Recognition of the phage regulator AlpA by a nanobody

The target was AlpA, a phage transcriptional regulator from Catenulispora, and the binder was a 116-residue nanobody (VHH).

Target sequence, possibly a single domain of the protein: MPPRHVPIRSIRSSADDSLLSIPQVITELGISRATFYRWRSLRKGPASLRLPNGSIRIRRSDLDAFLTACEEPRH

Starting nanobody: QVQLQESGGGLVQAGGSLRLSCAASGNSISNMYAGWYRQAPGKEREFVAGIGRGATAYADSVKGRFTISRDNAKNTVYLQMNSLKPEDTAVYYCAAHDLGTLRAYWGQGTQVTVSS

The predicted pose of the binder on its target:
């Protein structure tokens, strides 16, 4: 798939930015750092983006998509 | 294994308050990441609030007005909704995420309607 649907980089103010750091995600979810990086190594974790300075951020929407894509109960 | 049942929804005037409850049965959810999501007619389901073992998170649209909490002894998660607005009208769903198995459990939803 060509990247024509790559999200436009957010220009919202920092107060409205929903980008989370890895420590913030780990703390919110209540998991270990080892668990989070194991997910990444297995390509199971939330989608992430790399900032120009090399640090990794996770959009709130991508964290939610990851959590909702986990095996769901039937309705 | 886990069944979730939401309650506490209803009709309320703008500016009012409601408290939603999500009672879990079948297994404990005290070690799970629990959350509230909502879906308005014609819209995609969106995150509202989440609570892990020691941290909470909120969507920007509800921050300062909604409070998520849990009572592990009652195996229940709550959403206190204050200063309600018509745009909060939606079906609210509770979810519990077992992050060890990457399984999610969902309730059937409770309707919240905020009239102007």
């Amino acid at each position: 798939m060509p990247p024509r649907h790559v999200p436009i980089r957010s220009i919202r103010s920092s107060a409205d930015d929903s980008l989370l750091s890895i420590p913030q995600v780990i703390t919110e979810l209540g998991i270990s750092r080892a668990t989070f990086y194991r997910w990444r190594s297995l390509r199971k974790g939330p989608a992430s983006l790399r900032l120009p300075n090399g640090s990794i951020r996770i959009r709130r929407s991508d964290l939610d998509a990851f959590l909702t894509a986990c095996e769901e109960p039937r309705h | 294994q886990v069944q979730l049942q939401e309650s506490g929804g209803g009709l309320v005037q703008a500016g009012g308050s409601l408290r939603l409850s999500c009672a879990a049965s079948g297994n404990s959810i005290s070690n799970m990441y629990a959350g509230w999501y909502r879906q308005a007619p014609g819209k995609e389901r969106e995150f509202v609030a989440g609570i892990g073992r020691g941290a909470t998170a909120y969507a920007d649209s509800v921050k300062g007005r909604f409070t998520i909490s849990r009572d592990n002894a009652k195996n229940t998660v709550y959403l206190q909704m204050n200063s309600l607005k018509p745009e909060d009208t939606a079906v609210y769903y509770c979810a519990a995420h077992d992050l060890g198995t990457l399984r999610a459990y969902w309730g059937q939803g409770t309707q919240v309607t905020v009239s102007s």

The site was largely helical. It combined the target's hydrophobic L29, W39, F66 and L67 with polar residues such as E28 and T68, and extended onto loops at G30, I31 and C70 to P73. The nanobody met it with all three binding loops (CDR1 to CDR3) and part of its framework. Residues are numbered sequentially along each chain, without an antibody scheme.

All structures and binding outcomes here were computational estimates, and none was measured. Each mutant was made from, and compared with, the best design up to that point, called the current lead. Mutations always refer to the nanobody.

1. H97F was predicted to tighten the nanobody's hold on the target, and it became the current lead. Both the histidine and the phenylalanine at this CDR3 position rested against the target's L67. Since the partner was unchanged, the gain probably came from matching a leucine with a larger, nonpolar ring.

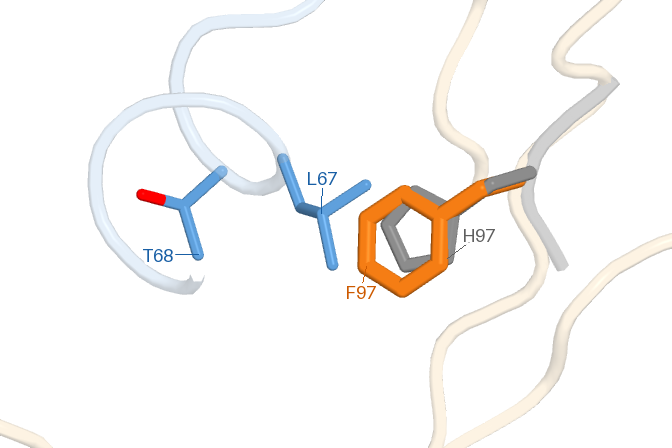
H97F beside target L67 and T68, with the old side chain in gray, the new one in orange and target residues in blue. Each close-up shows one of several predicted models, with close polar atoms joined by dashes; a bond that most other predictions lack is treated as absent in the text.

2. L99F had about the same computed affinity as the current lead and was not kept. The CDR3 leucine lay on a hydrophobic patch formed by target L29, I31 and W39. Phenylalanine covered that patch and also reached target L67, to no evident benefit.

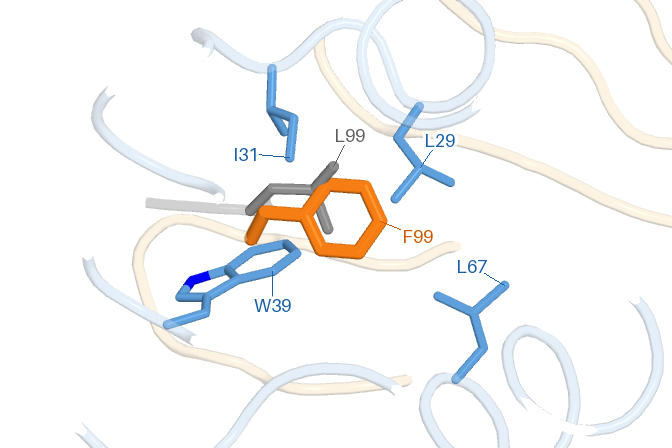
L99F with target L29, I31, W39 and L67.

3. For Y33G/L99T, the predicted outcome was a large loss of affinity. In the lead, Y33 of CDR1 hydrogen-bonded to target E28 and lay against target E28, L29 and L67, while the nanobody's L99 covered the hydrophobic patch. The mutant could not be placed reliably on the target. Removing the ring and introducing a small polar residue plausibly both hurt, but their effects were not separated.

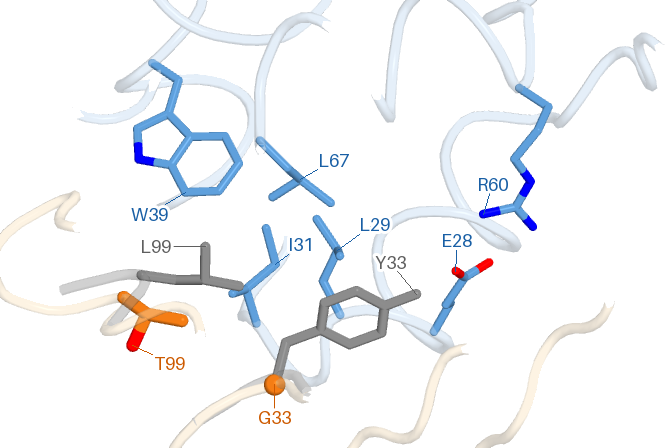
Y33G/L99T laid onto the earlier design's pose, near target E28, L29, I31, W39 and L67.

4. G54V/R103N increased modelled binding, and both mutations were carried forward. Position 54 in CDR2 had no stable contact before or after. In CDR3, the arginine had only grazed target C70 to P73, whereas asparagine settled against P73. That closer fit may have helped, although neither mutation was tested alone.

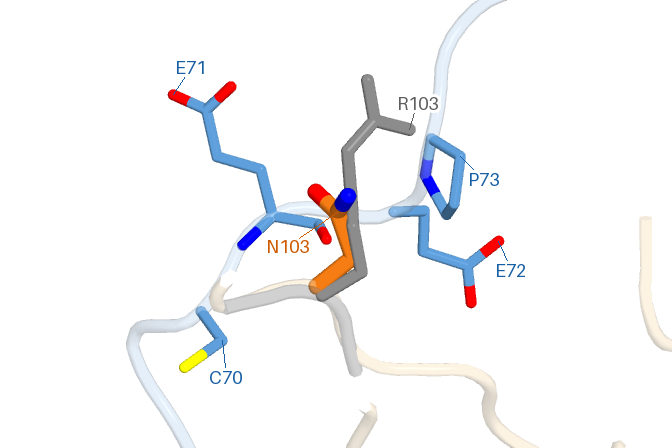
R103N beside target C70, E71, E72 and P73.

5. Y33N/F97W/L102S was predicted to be strongly unfavorable for binding and was discarded. It altered the tyrosine bonded to target E28, the ring on target L67, and a CDR3 leucine that lay against target W39 and F66. No dependable bound structure emerged. Lost hydrophobic surface was a likely cause, but no single mutation could be blamed.

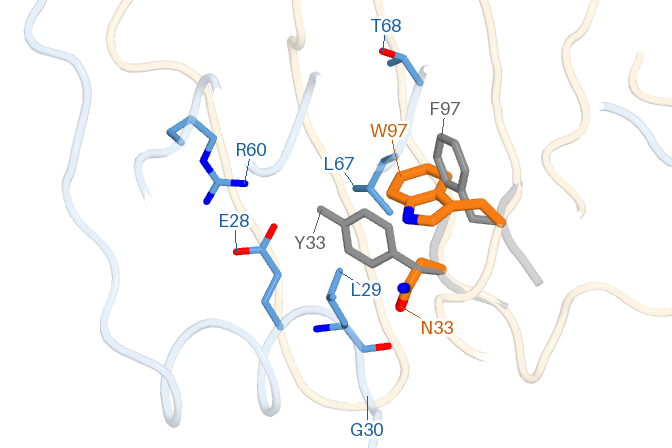
Y33N and F97W laid onto the earlier design's pose, near target E28, L29, L67 and T68.

6. Y33F made the modelled hold much looser. Phenylalanine preserved the packing against target E28, L29 and L67, and nanobody L102 even gained a contact with target K44, but the hydrogen bond to E28 was gone. Because only a hydroxyl had been removed, that bond appeared central to recognition. Covering a carboxylate without giving it a polar partner is generally costly.

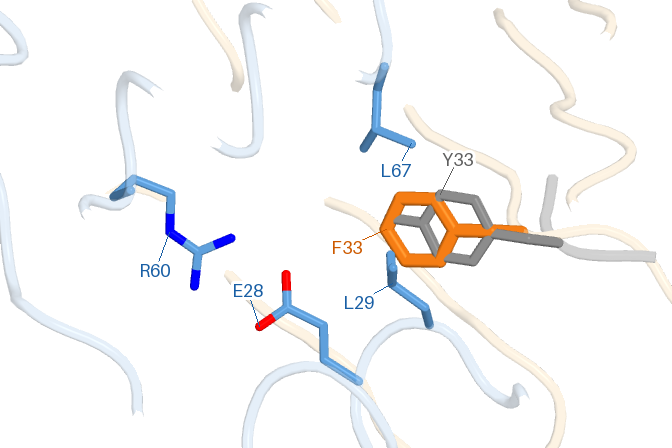
Y33F with target E28, L29, R60 and L67.

7. The expected affinity of Y33I was far below that of the current lead. Isoleucine offered neither the hydroxyl for target E28 nor the flat ring that had lain on target L29 and L67, and the mutant's placement was uncertain. Hydrophobicity alone seemed insufficient here.

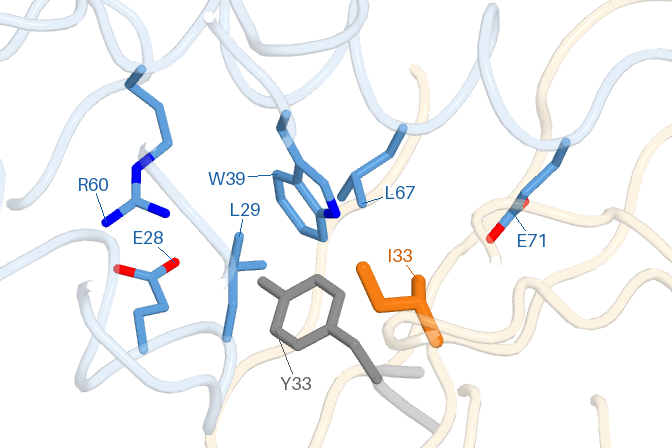
Y33I among target residues including E28, L29, W39 and L67.

8. A104L brought a large predicted loss of affinity. The CDR3 alanine touched target C70 and formed a main-chain hydrogen bond with target E71. Leucine kept both and reached target T68, but nanobody L102 lost contact with target F66. The extra bulk may have shifted the loop out of a better position.

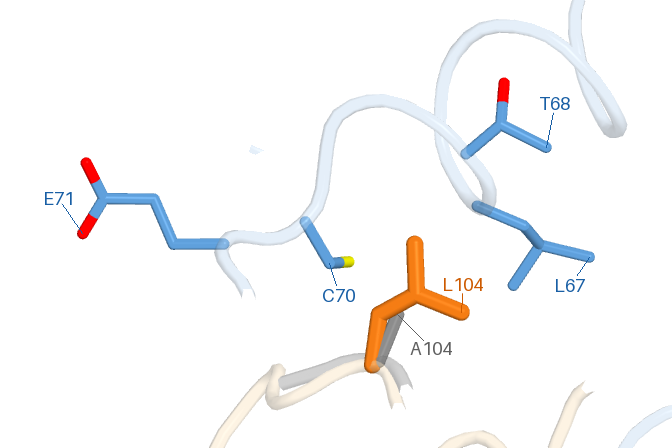
A104L with target L67, T68, C70 and E71.

9. With N103L, computed binding increased, and the mutant became the current lead. Asparagine had rested on target P73, while leucine lay against both E71 and P73. A nonpolar side chain probably suited the proline ring better than an amide did.

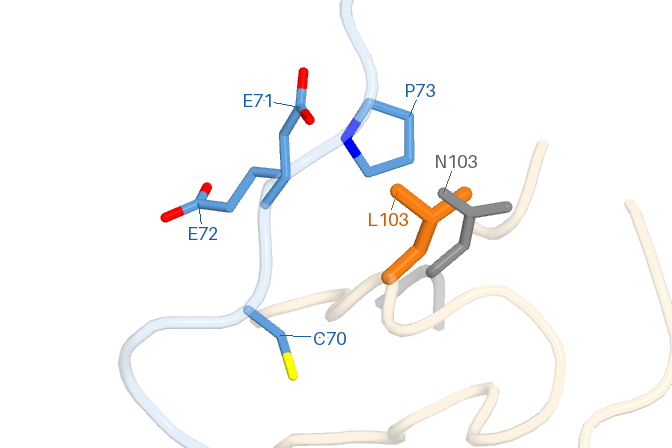
N103L beside target C70, E71, E72 and P73.

10. L99F, made again in the newer lead, was predicted to be unfavorable for binding. The ring once more added target L67 to the contacts with L29, I31 and W39. This time, however, framework Y37 parted from target T68, and nanobody L102 from target F66 and C70. Bulk tolerated in one background apparently disturbed other contacts in the next.

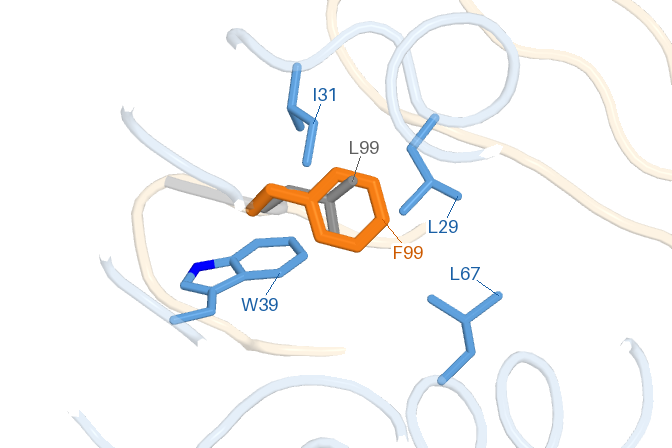
L99F in the later background, with target L29, I31, W39 and L67.

11. S28T left the predicted hold neither tighter nor looser and was not retained. Neither serine nor threonine at this CDR1 position made lasting contact with the target, consistent with a conservative change outside the interface.

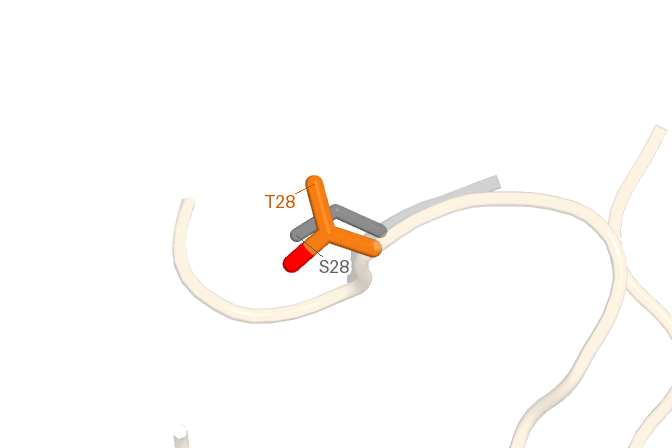
S28T, with no target residue near enough to be drawn.

12. Y33R/L103T/Y105M had a far lower computed affinity than the current lead. The mutations replaced the tyrosine at target E28 and two CDR3 side chains that rested on target P73, and no reliable complex was obtained. Arginine can pair with glutamate, but there was no sign of rescue. The earlier single mutants made position 33 the chief suspect, without clearing the other two.

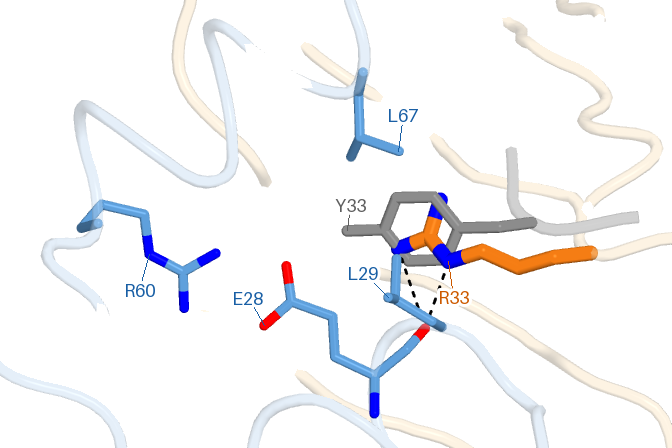
Y33R with target E28, L29, R60 and L67.

13. The prediction for G52P was a large loss of affinity. This CDR2 glycine had only brushed target E28. Proline pressed against target E28 and L29, while nanobody A55 lost its contact with target T27. The rigid residue may have reshaped CDR2 or crowded the surface used by nanobody Y33.

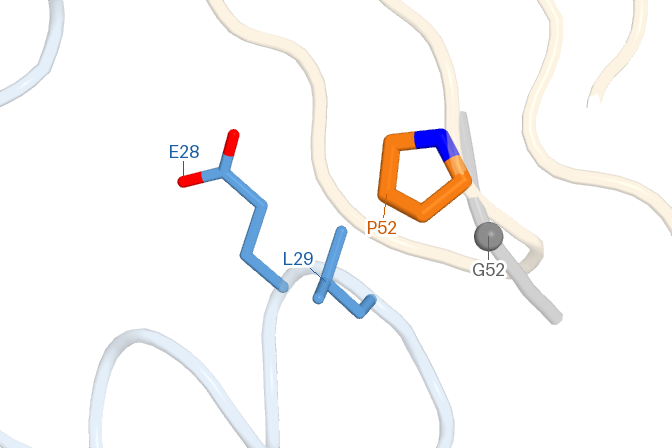
G52P beside target E28 and L29.

14. A104S produced essentially no change in modelled binding, so alanine stayed. Serine retained the contact with target C70 and the main-chain bond to target E71, and added a hydrogen bond to the C70 backbone. That bond perhaps only repaid the cost of taking the hydroxyl out of water. Alongside A104L, this suggested that small size mattered most here.

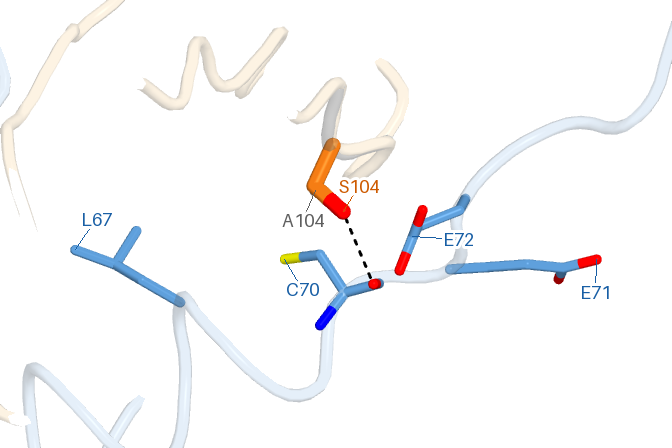
A104S with target L67, C70, E71 and E72.

15. F97Y was computed to be unfavorable for binding. Both rings lay against target L67, so the contacts did not explain the difference. Since histidine had also done worse than phenylalanine, the position seemed to prefer a ring without polar groups.

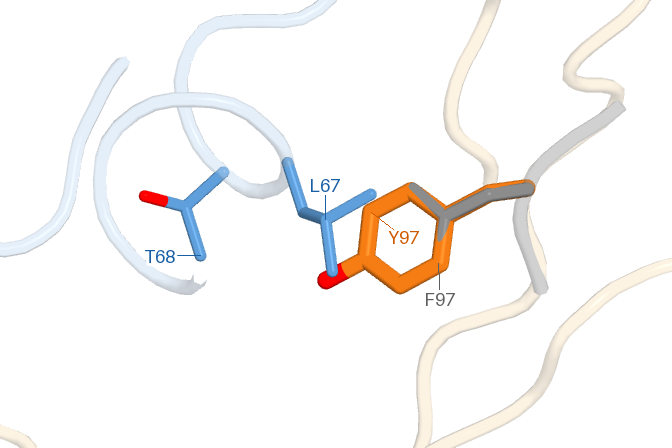
F97Y beside target L67 and T68.

16. L99S greatly loosened the predicted hold. Serine still touched target W39 but no longer reached L29 or I31. Elsewhere in CDR3, F97 gained contacts with target W39, F66 and C70, while L102 left target F66 and C70 and L103 left target P73. Leucine at 99 thus appeared both to cover the patch and to keep the loop in place.

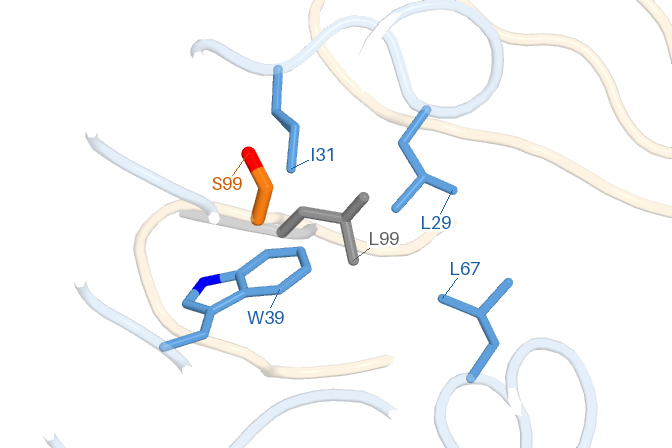
L99S with target L29, I31, W39 and L67.

17. The expected affinity of Y58T was about that of the current lead, which was retained. Neither residue at this CDR2 position engaged the target steadily. A close approach between two negative charges, nanobody D60 and target D16, disappeared without apparent benefit.

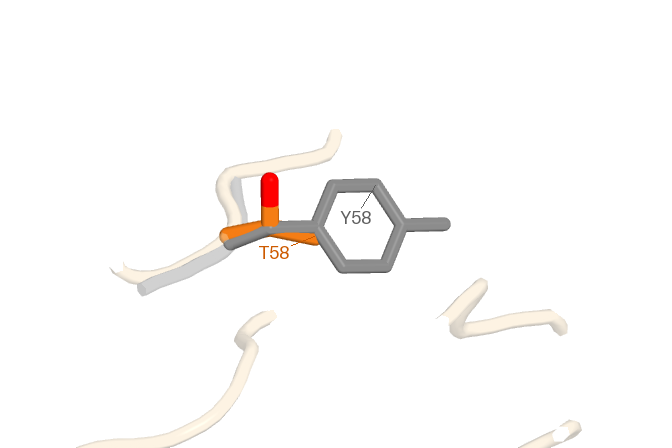
Y58T, with no target residue within drawing range.

18. A34V/R53I/T101P gave a predicted gain of affinity and became the current lead. Positions 34 in CDR1 and 101 in CDR3 had no stable target contact in either form, and position 53 in CDR2 only skimmed target G30 before and after. The contacts therefore left the gain unexplained. Better-ordered loops were one possibility, but no mutation could be credited individually.

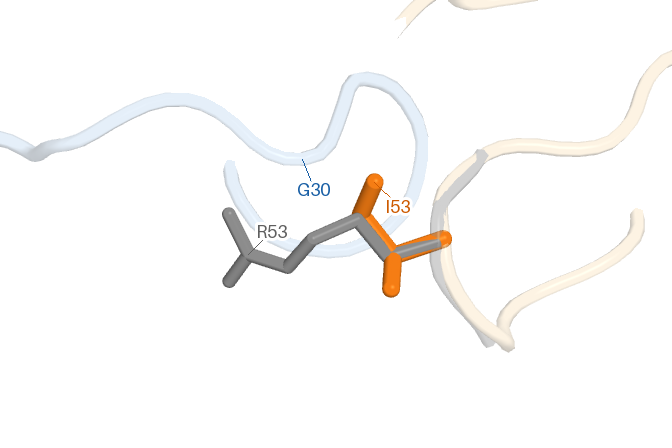
R53I beside target G30.

19. L103I left computed binding about unchanged and was not adopted. Isoleucine stayed on target P73 but gave up packing against target E71, while nanobody L102 gained a main-chain hydrogen bond to E71. These changes may have offset each other, or a hydrophobic neighbor for P73 may have been all that was needed.

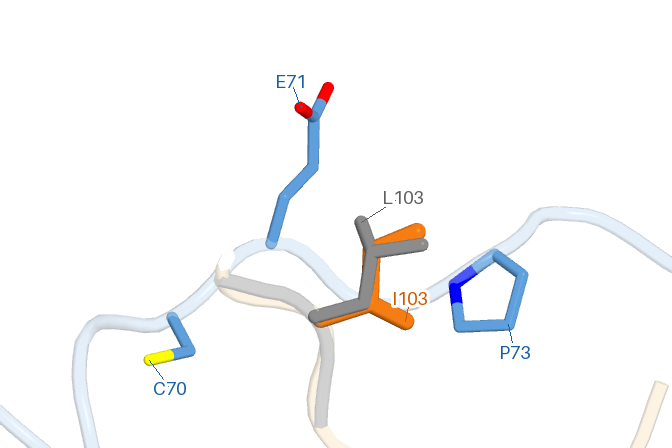
L103I with target C70, E71 and P73.

The best design overall was mutant 18, which carried A34V/R53I/G54V/H97F/T101P/R103L relative to the start. It was predicted to bind far better than the starting nanobody, and its interface was modelled with confidence.

Final nanobody: QVQLQESGGGLVQAGGSLRLSCAASGNSISNMYVGWYRQAPGKEREFVAGIGIVATAYADSVKGRFTISRDNAKNTVYLQMNSLKPEDTAVYYCAAFDLGPLLAYWGQGTQVTVSS

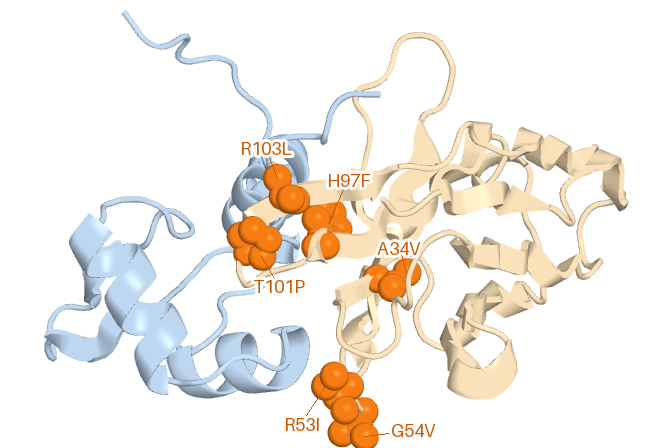
The final complex, with the target in pale blue, the nanobody in pale orange and side chains that differ from the start as orange spheres.

The predictions favored a binder that combined a precise polar contact with closely fitted hydrophobic packing. Position 33 needed tyrosine, with its hydroxyl on target E28 and its ring on target L29 and L67. In CDR3, the preferred residues were phenylalanine at 97 against target L67, leucine at 99 on target L29, I31 and W39, and leucine or isoleucine at 103 beside target P73. Alanine or serine suited position 104, where the main chain bonded to target E71. Nanobody L102 covered target W39, K44, F66 and C70, and framework Y37, F47 and W106 extended the interface, although none of these was tested alone.

The predictions disfavored any tested replacement of the nanobody's Y33, polar groups at 97 or 99, extra bulk at 104, and proline at 52, while phenylalanine at 99 was at best neutral. Added contacts were a poor guide on their own, especially when they came at the expense of packing elsewhere.